Mutations at the interface between a minibinder and an anti-anti-sigma factor

The starting design was a 92-residue minibinder that laid its first and fourth helices against a largely helical surface of an anti-anti-sigma factor from Gammaproteobacteria. All structures and binding outcomes described here were predicted computationally, and none was measured.

Target sequence: MSVSHEYDKERDCLTLRLEDGFDFSIHRAFRDAYARQDFEPRSYVVDTGSTERIDSSALGMLMLLCERARAHQASIHLVNCSPALRNILRVAGFEKQITIN

Starting binder sequence: SREERIRFRARLLFDDVEDEYPGSSSEDMEDAREVLDEIEDDPDLSEEELLRLFERLYRLLRRFAEGRGDRAAVRRIDRTYRFYIRLIYLFD

Predicted structure:
Amino acid sequence: MSVSHEYDKERDCLTLRLEDGFDFSIHRAFRDAYARQDFEPRSYVVDTGSTERIDSSALGMLMLLCERARAHQASIHLVNCSPALRNILRVAGFEKQITIN
Amino acid sequence: SREERIRFRARLLFDDVEDEYPGSSSEDMEDAREVLDEIEDDPDLSEEELLRLFERLYRLLRRFAEGRGDRAAVRRIDRTYRFYIRLIYLFD
Repeated sequence: MSVSHEYDKERDCLTLRLEDGFDFSIHRAFRDAYARQDFEPRSYVVDTGSTERIDSSALGMLMLLCERARAHQASIHLVNCSPALRNILRVAGFEKQITIN
Repeated sequence: SREERIRFRARLLFDDVEDEYPGSSSEDMEDAREVLDEIEDDPDLSEEELLRLFERLYRLLRRFAEGRGDRAAVRRIDRTYRFYIRLIYLFD
């Protein structure tokens, strides 16, 4: 499974765990993990698993999650973000929309 | 390549809109699907041709959302498209 998800009811937080990289091949699974839910969490956590297998489609997928979060004023946090991915996100300007740990 | 990035962005935008309106049937969505198929199925399209098709895809998806009266969706589609166009050139 390329993406798994877990909802923490007490924190109202949806965590998406990337099991196999952050590139276009996972785009359907990534979207389904957050779009197929009956609730609107207060926060999203994306755990990239320190993958270095990324491409520019990762930015496109994050943009869509940002738009979903914007619709109900949720926050987004990235965790276990590799140095390469962190740099790409900073250059693309995502630091204003996403907290990168 | 830029051509690959345009194709990926087109698929992402289309899937985002289609998933928000599951099971809907409209001329605009059918036309958008045909444009997406052309984008994905013809490997010989130039960057310029792909950009024109991507813009047409965007306009069809936008018109579909407008026809449903979903102004928030229209704004989301506009922001996403503008970002995707900017993003195509960011990491070459």

On binder helix 1, F8, R11 and L12 gathered around target F24, while D15, D16 and D19 formed salt bridges with target R28 and R31. On helix 4, R76 and R79 met target E67, and F83, Y84, L87 and L90, followed by loop residue F91, covered a hydrophobic patch that included target L59, G60, M63, I88, A92 and F94. Each candidate was made from and compared with the baseline, the best design up to that point.

1. The pair R11K and R79E was predicted to diminish binding sharply. Binder R11 had rested against target F24 and H27, and R79 had formed a salt bridge with target E67. The candidate could not be placed reliably on the target. A glutamate facing target E67 may have been repelled, but the effects of the two mutations could not be separated.

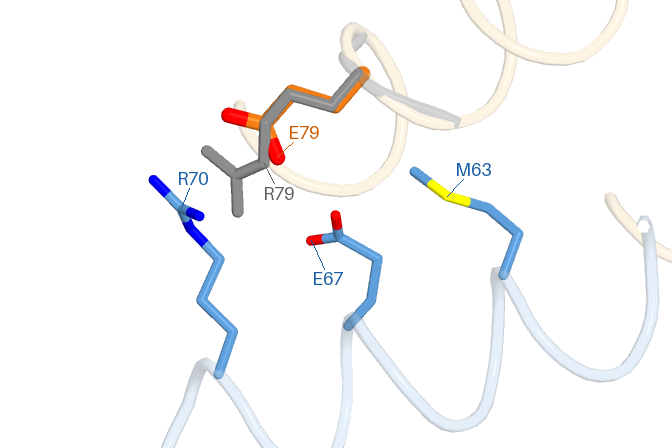
R79E near target M63, E67 and R70, with the candidate overlaid on the earlier pose, the old side chain in gray, the new one in orange and target residues in blue. Only one of the repeated predictions is pictured each time, with dashes for its possible hydrogen bonds; the description keeps to bonds found in a majority of the models.

2. L12N greatly diminished predicted binding. The leucine had nestled among target F24, H27, G60 and M61, and with asparagine no dependable binding arrangement emerged. A polar amide probably suited this largely nonpolar pocket poorly, since burying it would mean giving up hydrogen bonds to water.

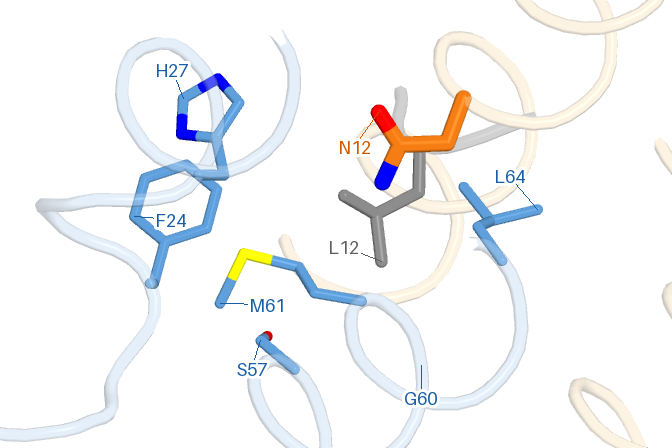
L12N among target F24, H27, S57, G60, M61 and L64.

3. With D16K, binding was predicted to diminish substantially. The aspartate had held target R31 through a salt bridge and a backbone hydrogen bond, whereas lysine kept only the contact with target L64. Binder D15 also switched its salt bridge from target R28 to R31. Placing a positive charge beside these arginines was a likely source of the penalty.

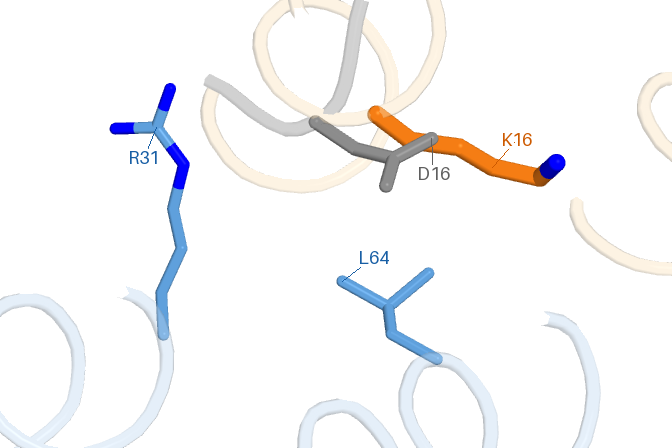
D16K beside target R31 and L64.

4. R9L was predicted to boost binding greatly, and the candidate became the baseline. On helix 1, the arginine had only grazed target S56 and S57, and leucine merely brushed target G60. Its neighbors gained contacts, however: binder R5 with target S56, and binder F8 with target S57. Removing a long, charged side chain may have let this end of the helix settle against the target.

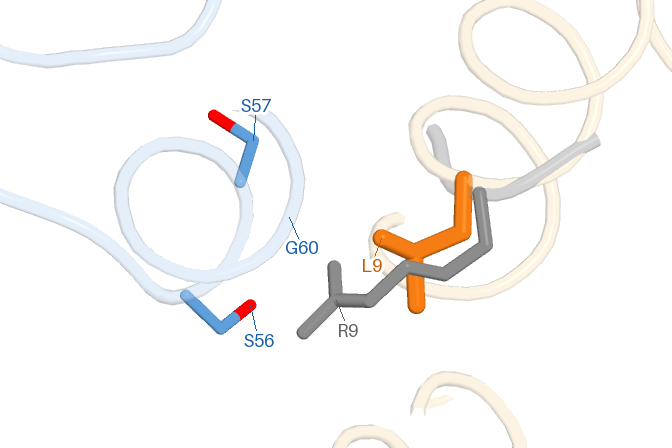
R9L near target S56, S57 and G60.

5. F8R boosted predicted binding and was carried forward with R9L. The phenylalanine had touched target F24 and S57, of which arginine kept only F24, while binder F83 gained a contact with target A92. Arginine can lie against an aromatic ring while keeping its charge solvated, which may have suited this site, although the contacts did not clearly explain the gain.

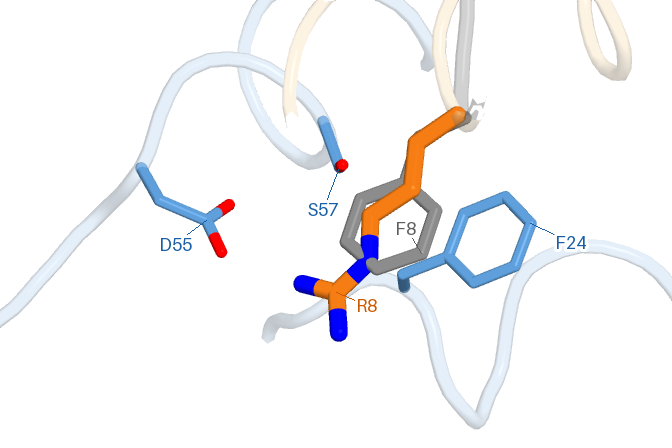
F8R with target F24, D55 and S57.

6. Together, D19Q and L90H were predicted to diminish binding severely. Binder D19 had paired with target R28 and R31, and L90 had lain against target A92. The binder now adopted a different pose, with Q19 just reaching target V91 and H90 just reaching target R31. Both interface helices had been altered, so neither mutation could be blamed alone.

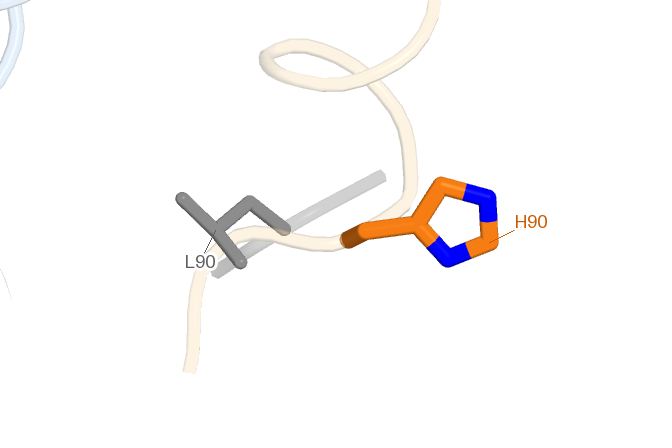
L90H, with the earlier binder overlaid on the new pose and no target residue near enough to be drawn.

7. D19F left predicted binding essentially unchanged, and the baseline was retained. The aspartate's salt bridges to target R28 and R31 gave way to packing of the ring against target R31, A35 and R36. Binder D15 and D16 lost their salt bridges as well. The new packing may have roughly compensated for the lost charge pairing.

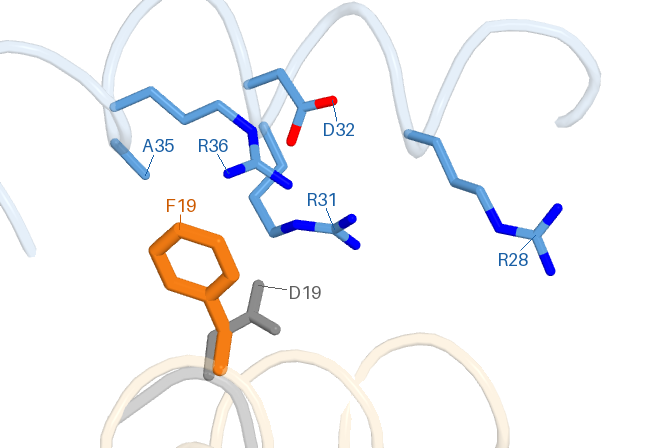
D19F alongside target R28, R31, D32, A35 and R36.

8. L87W was predicted to diminish binding strongly. On helix 4, the leucine had touched target S56 and L59. Tryptophan reached target L59, G60, M63, A92 and F94 and hydrogen-bonded to the backbone of A92, but binder F83 lost its hold on target A92 and F94. The larger ring seemed to have won its contacts by crowding a neighbor.

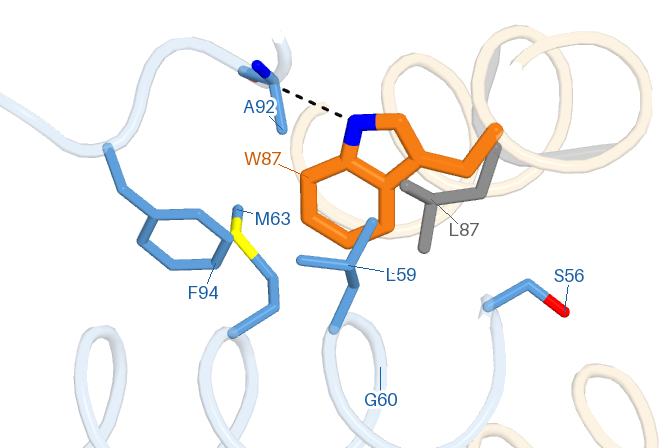
L87W among target S56, L59, G60, M63, A92 and F94.

9. Combining R11M with Y84W greatly diminished predicted binding. Methionine preserved the arginine's contact with target F24. Tryptophan stayed against target G60, but lost the tyrosine's hydrogen bond to that residue's backbone and exchanged target M63 for L64. The missing hydroxyl, the missing charge at binder position 11, or both could have been responsible.

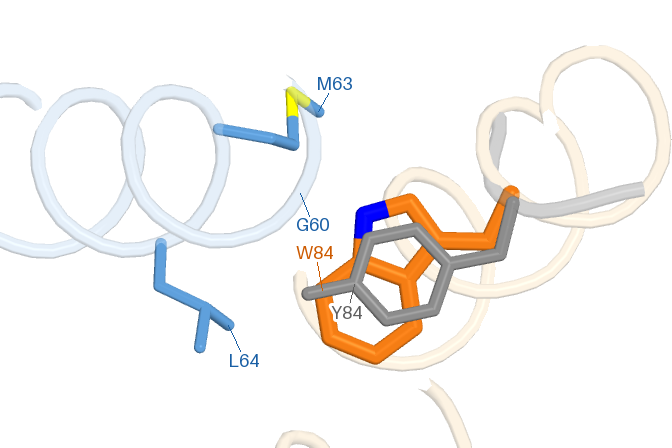
Y84W beside target G60, M63 and L64.

10. F83R made no appreciable difference to predicted binding and was not kept. The phenylalanine had contacted target M63, A92 and F94, whereas arginine retained M63 and hydrogen-bonded to target Q97. Binder Y84 and L87 gained contacts with target L64 and M63, respectively. The position apparently tolerated a charged side chain with a long nonpolar stem and a polar partner for its tip.

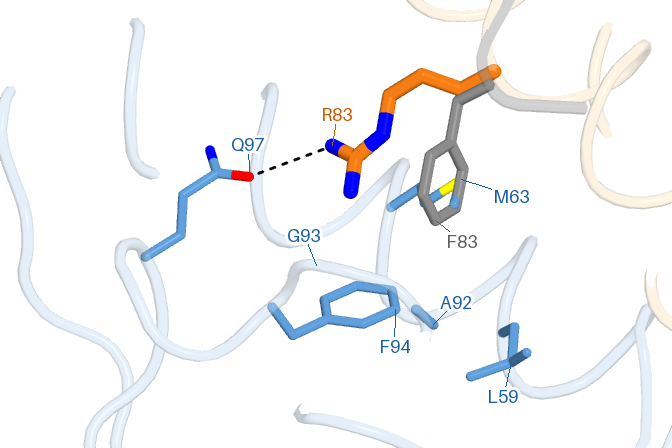
F83R with target L59, M63, A92, G93, F94 and Q97.

11. When R8M and R11M were made together, binding was predicted to diminish sharply. Both arginines had leaned on target F24, and neither methionine held a lasting contact with the target. Binder L12 also lost touch with target S57. Flexible nonpolar chains thus seemed a poor substitute for the arginine pair, though the share of each mutation remained unknown.

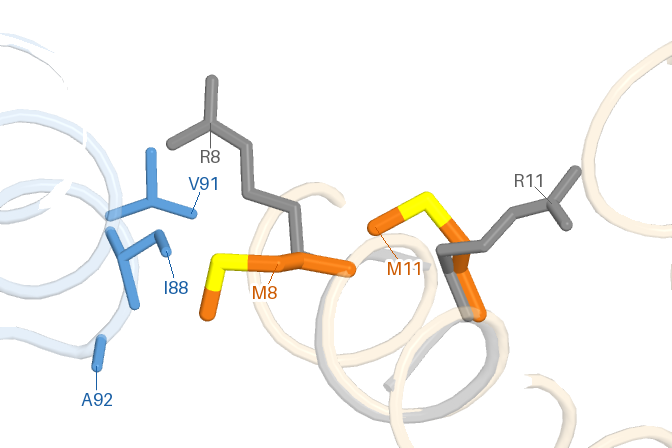
R8M and R11M near target I88, V91 and A92, with the earlier binder overlaid on the new pose.

12. R8L with L12M was predicted to diminish binding by a wide margin. Both positions had contacted target F24, but the binder now sat differently, with L8 against target I88 and V91 and M12 against target D55 and L59. The altered hydrophobic face of helix 1 may have favored another patch, an effect that could not be assigned to either mutation.

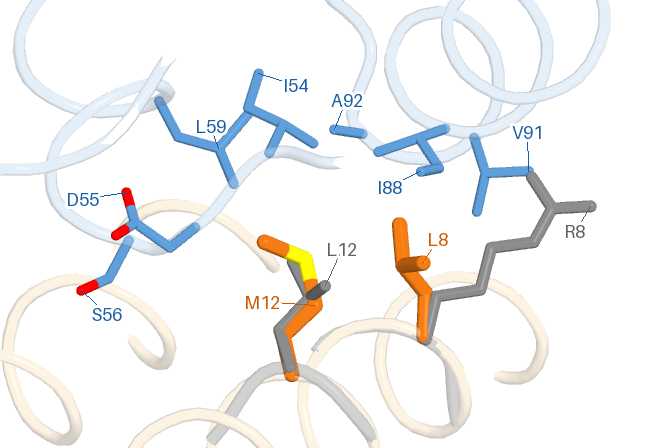
L12M and R8L near target D55, L59, I88 and V91, with the earlier binder overlaid on the new pose.

13. In the candidate carrying D19G and L87Y, predicted binding was greatly diminished. Binder D19 had bridged target R28 and R31, and L87 had touched target S56 and L59, but no trustworthy pose was found for their replacements. Glycine may have destabilized helix 1, and tyrosine may have been too bulky, as tryptophan seemed to be at the same position.

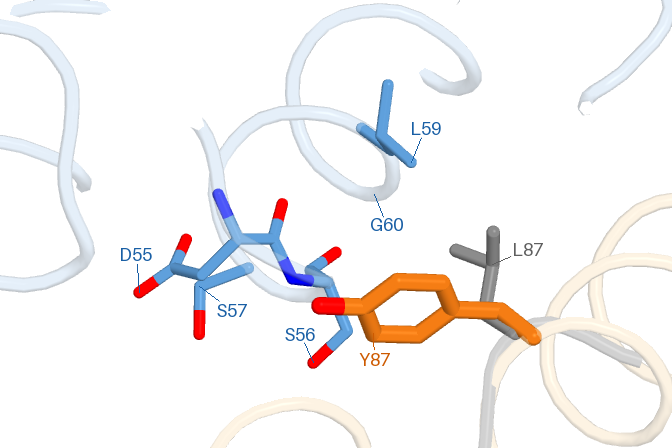
L87Y near target D55, S56, S57, L59 and G60, with the candidate overlaid on the earlier pose.

14. R11E was predicted to diminish binding severely. Glutamate still touched target F24, but binder L12 lost target M61, and binder D16 lost its packing and salt bridge with target R31. That bridge had also vanished with D19F at no net cost, so it was probably not the whole explanation. Every candidate lacking R11 had fared much worse, suggesting that the arginine helped to seat helix 1.

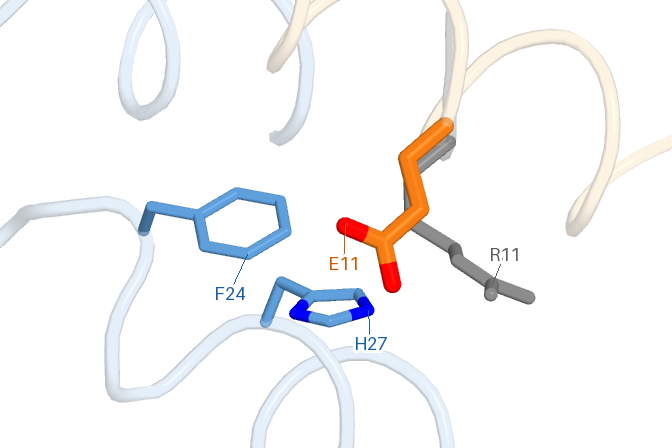
R11E beside target F24 and H27.

15. Y84N diminished predicted binding steeply. The tyrosine had lain across target G60 and M63 and hydrogen-bonded to the G60 backbone, whereas asparagine only skimmed target S56. The binder shifted, and its D16, F83 and L87 each lost a contact. The short amide probably could not fill the space that the target's glycine left open for a ring.

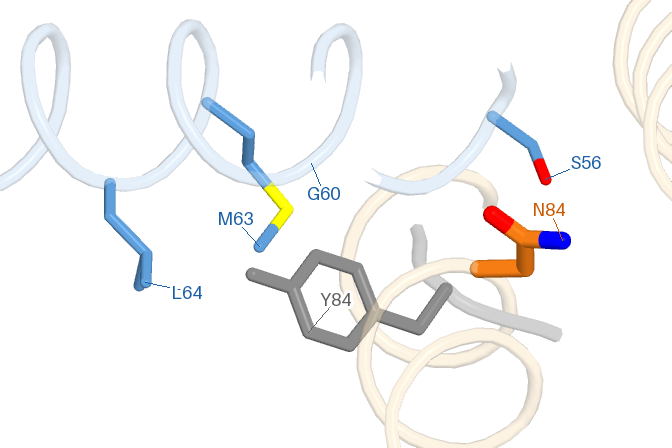
Y84N with target S56, G60, M63 and L64.

16. The pair R5D and D44S was predicted to boost binding, and both mutations entered the baseline. Binder R5 had rested against target S56, and aspartate instead hydrogen-bonded to it, while binder D16 regained its backbone hydrogen bond to target R31. Position 44, in a binder loop, made no persistent target contact before or after. The new bond to the serine was a plausible cause, but neither mutation was tested alone.

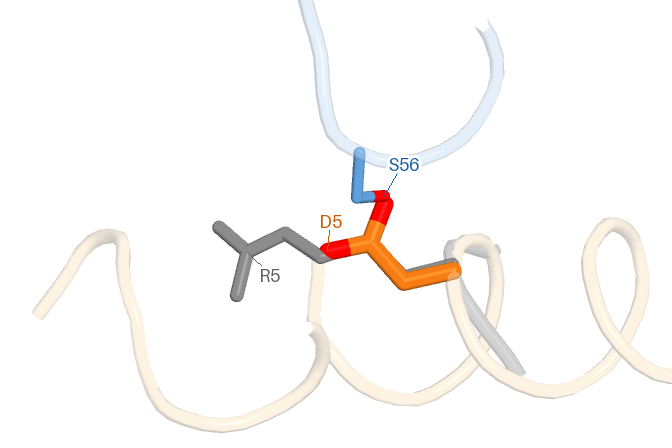
R5D next to target S56.

The best design overall was candidate 16, which carried R5D, F8R, R9L and D44S. Its interface was modelled with confidence, and it was predicted to bind far better than the starting design.

Final binder sequence: SREEDIRRLARLLFDDVEDEYPGSSSEDMEDAREVLDEIEDDPSLSEEELLRLFERLYRLLRRFAEGRGDRAAVRRIDRTYRFYIRLIYLFD

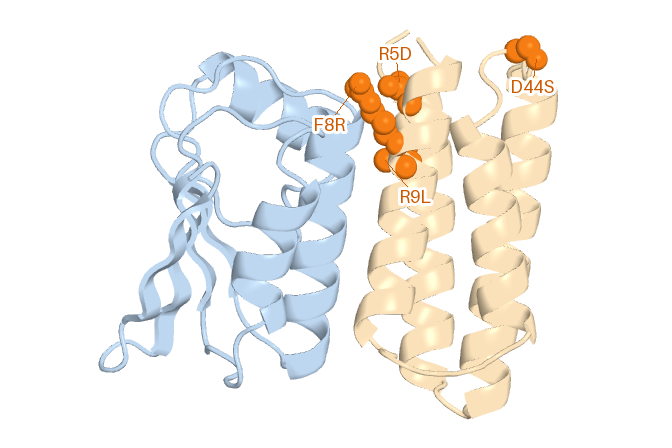
The whole final complex, with the target in pale blue, the binder in pale orange and the side chains that differ from the start as orange spheres.

Overall, the predictions favored a nonpolar center flanked by polar and charged contacts. On binder helix 1, this meant leucine at 12 in the pocket by target F24 and M61, arginines at 8 and 11 against target F24, and leucine rather than arginine at 9. Aspartate at 5 suited target S56, although it was assessed only alongside D44S. Acidic D15, D16, D19 and E20 complemented target R28, R31 and R68. On helix 4, the predictions favored tyrosine at 84, bonded to the backbone of target G60, and a leucine-sized side chain at 87, with L90 and the adjoining F91 covering target A92, L59 and I88. Binder positions 19 and 83 were more permissive, accepting phenylalanine and arginine, respectively.

The changes to avoid, as far as the predictions showed, were short polar side chains at binder positions 12 and 84, charge reversal at 11 or 16, and a bulky aromatic ring at 87, even one that touched more of the target.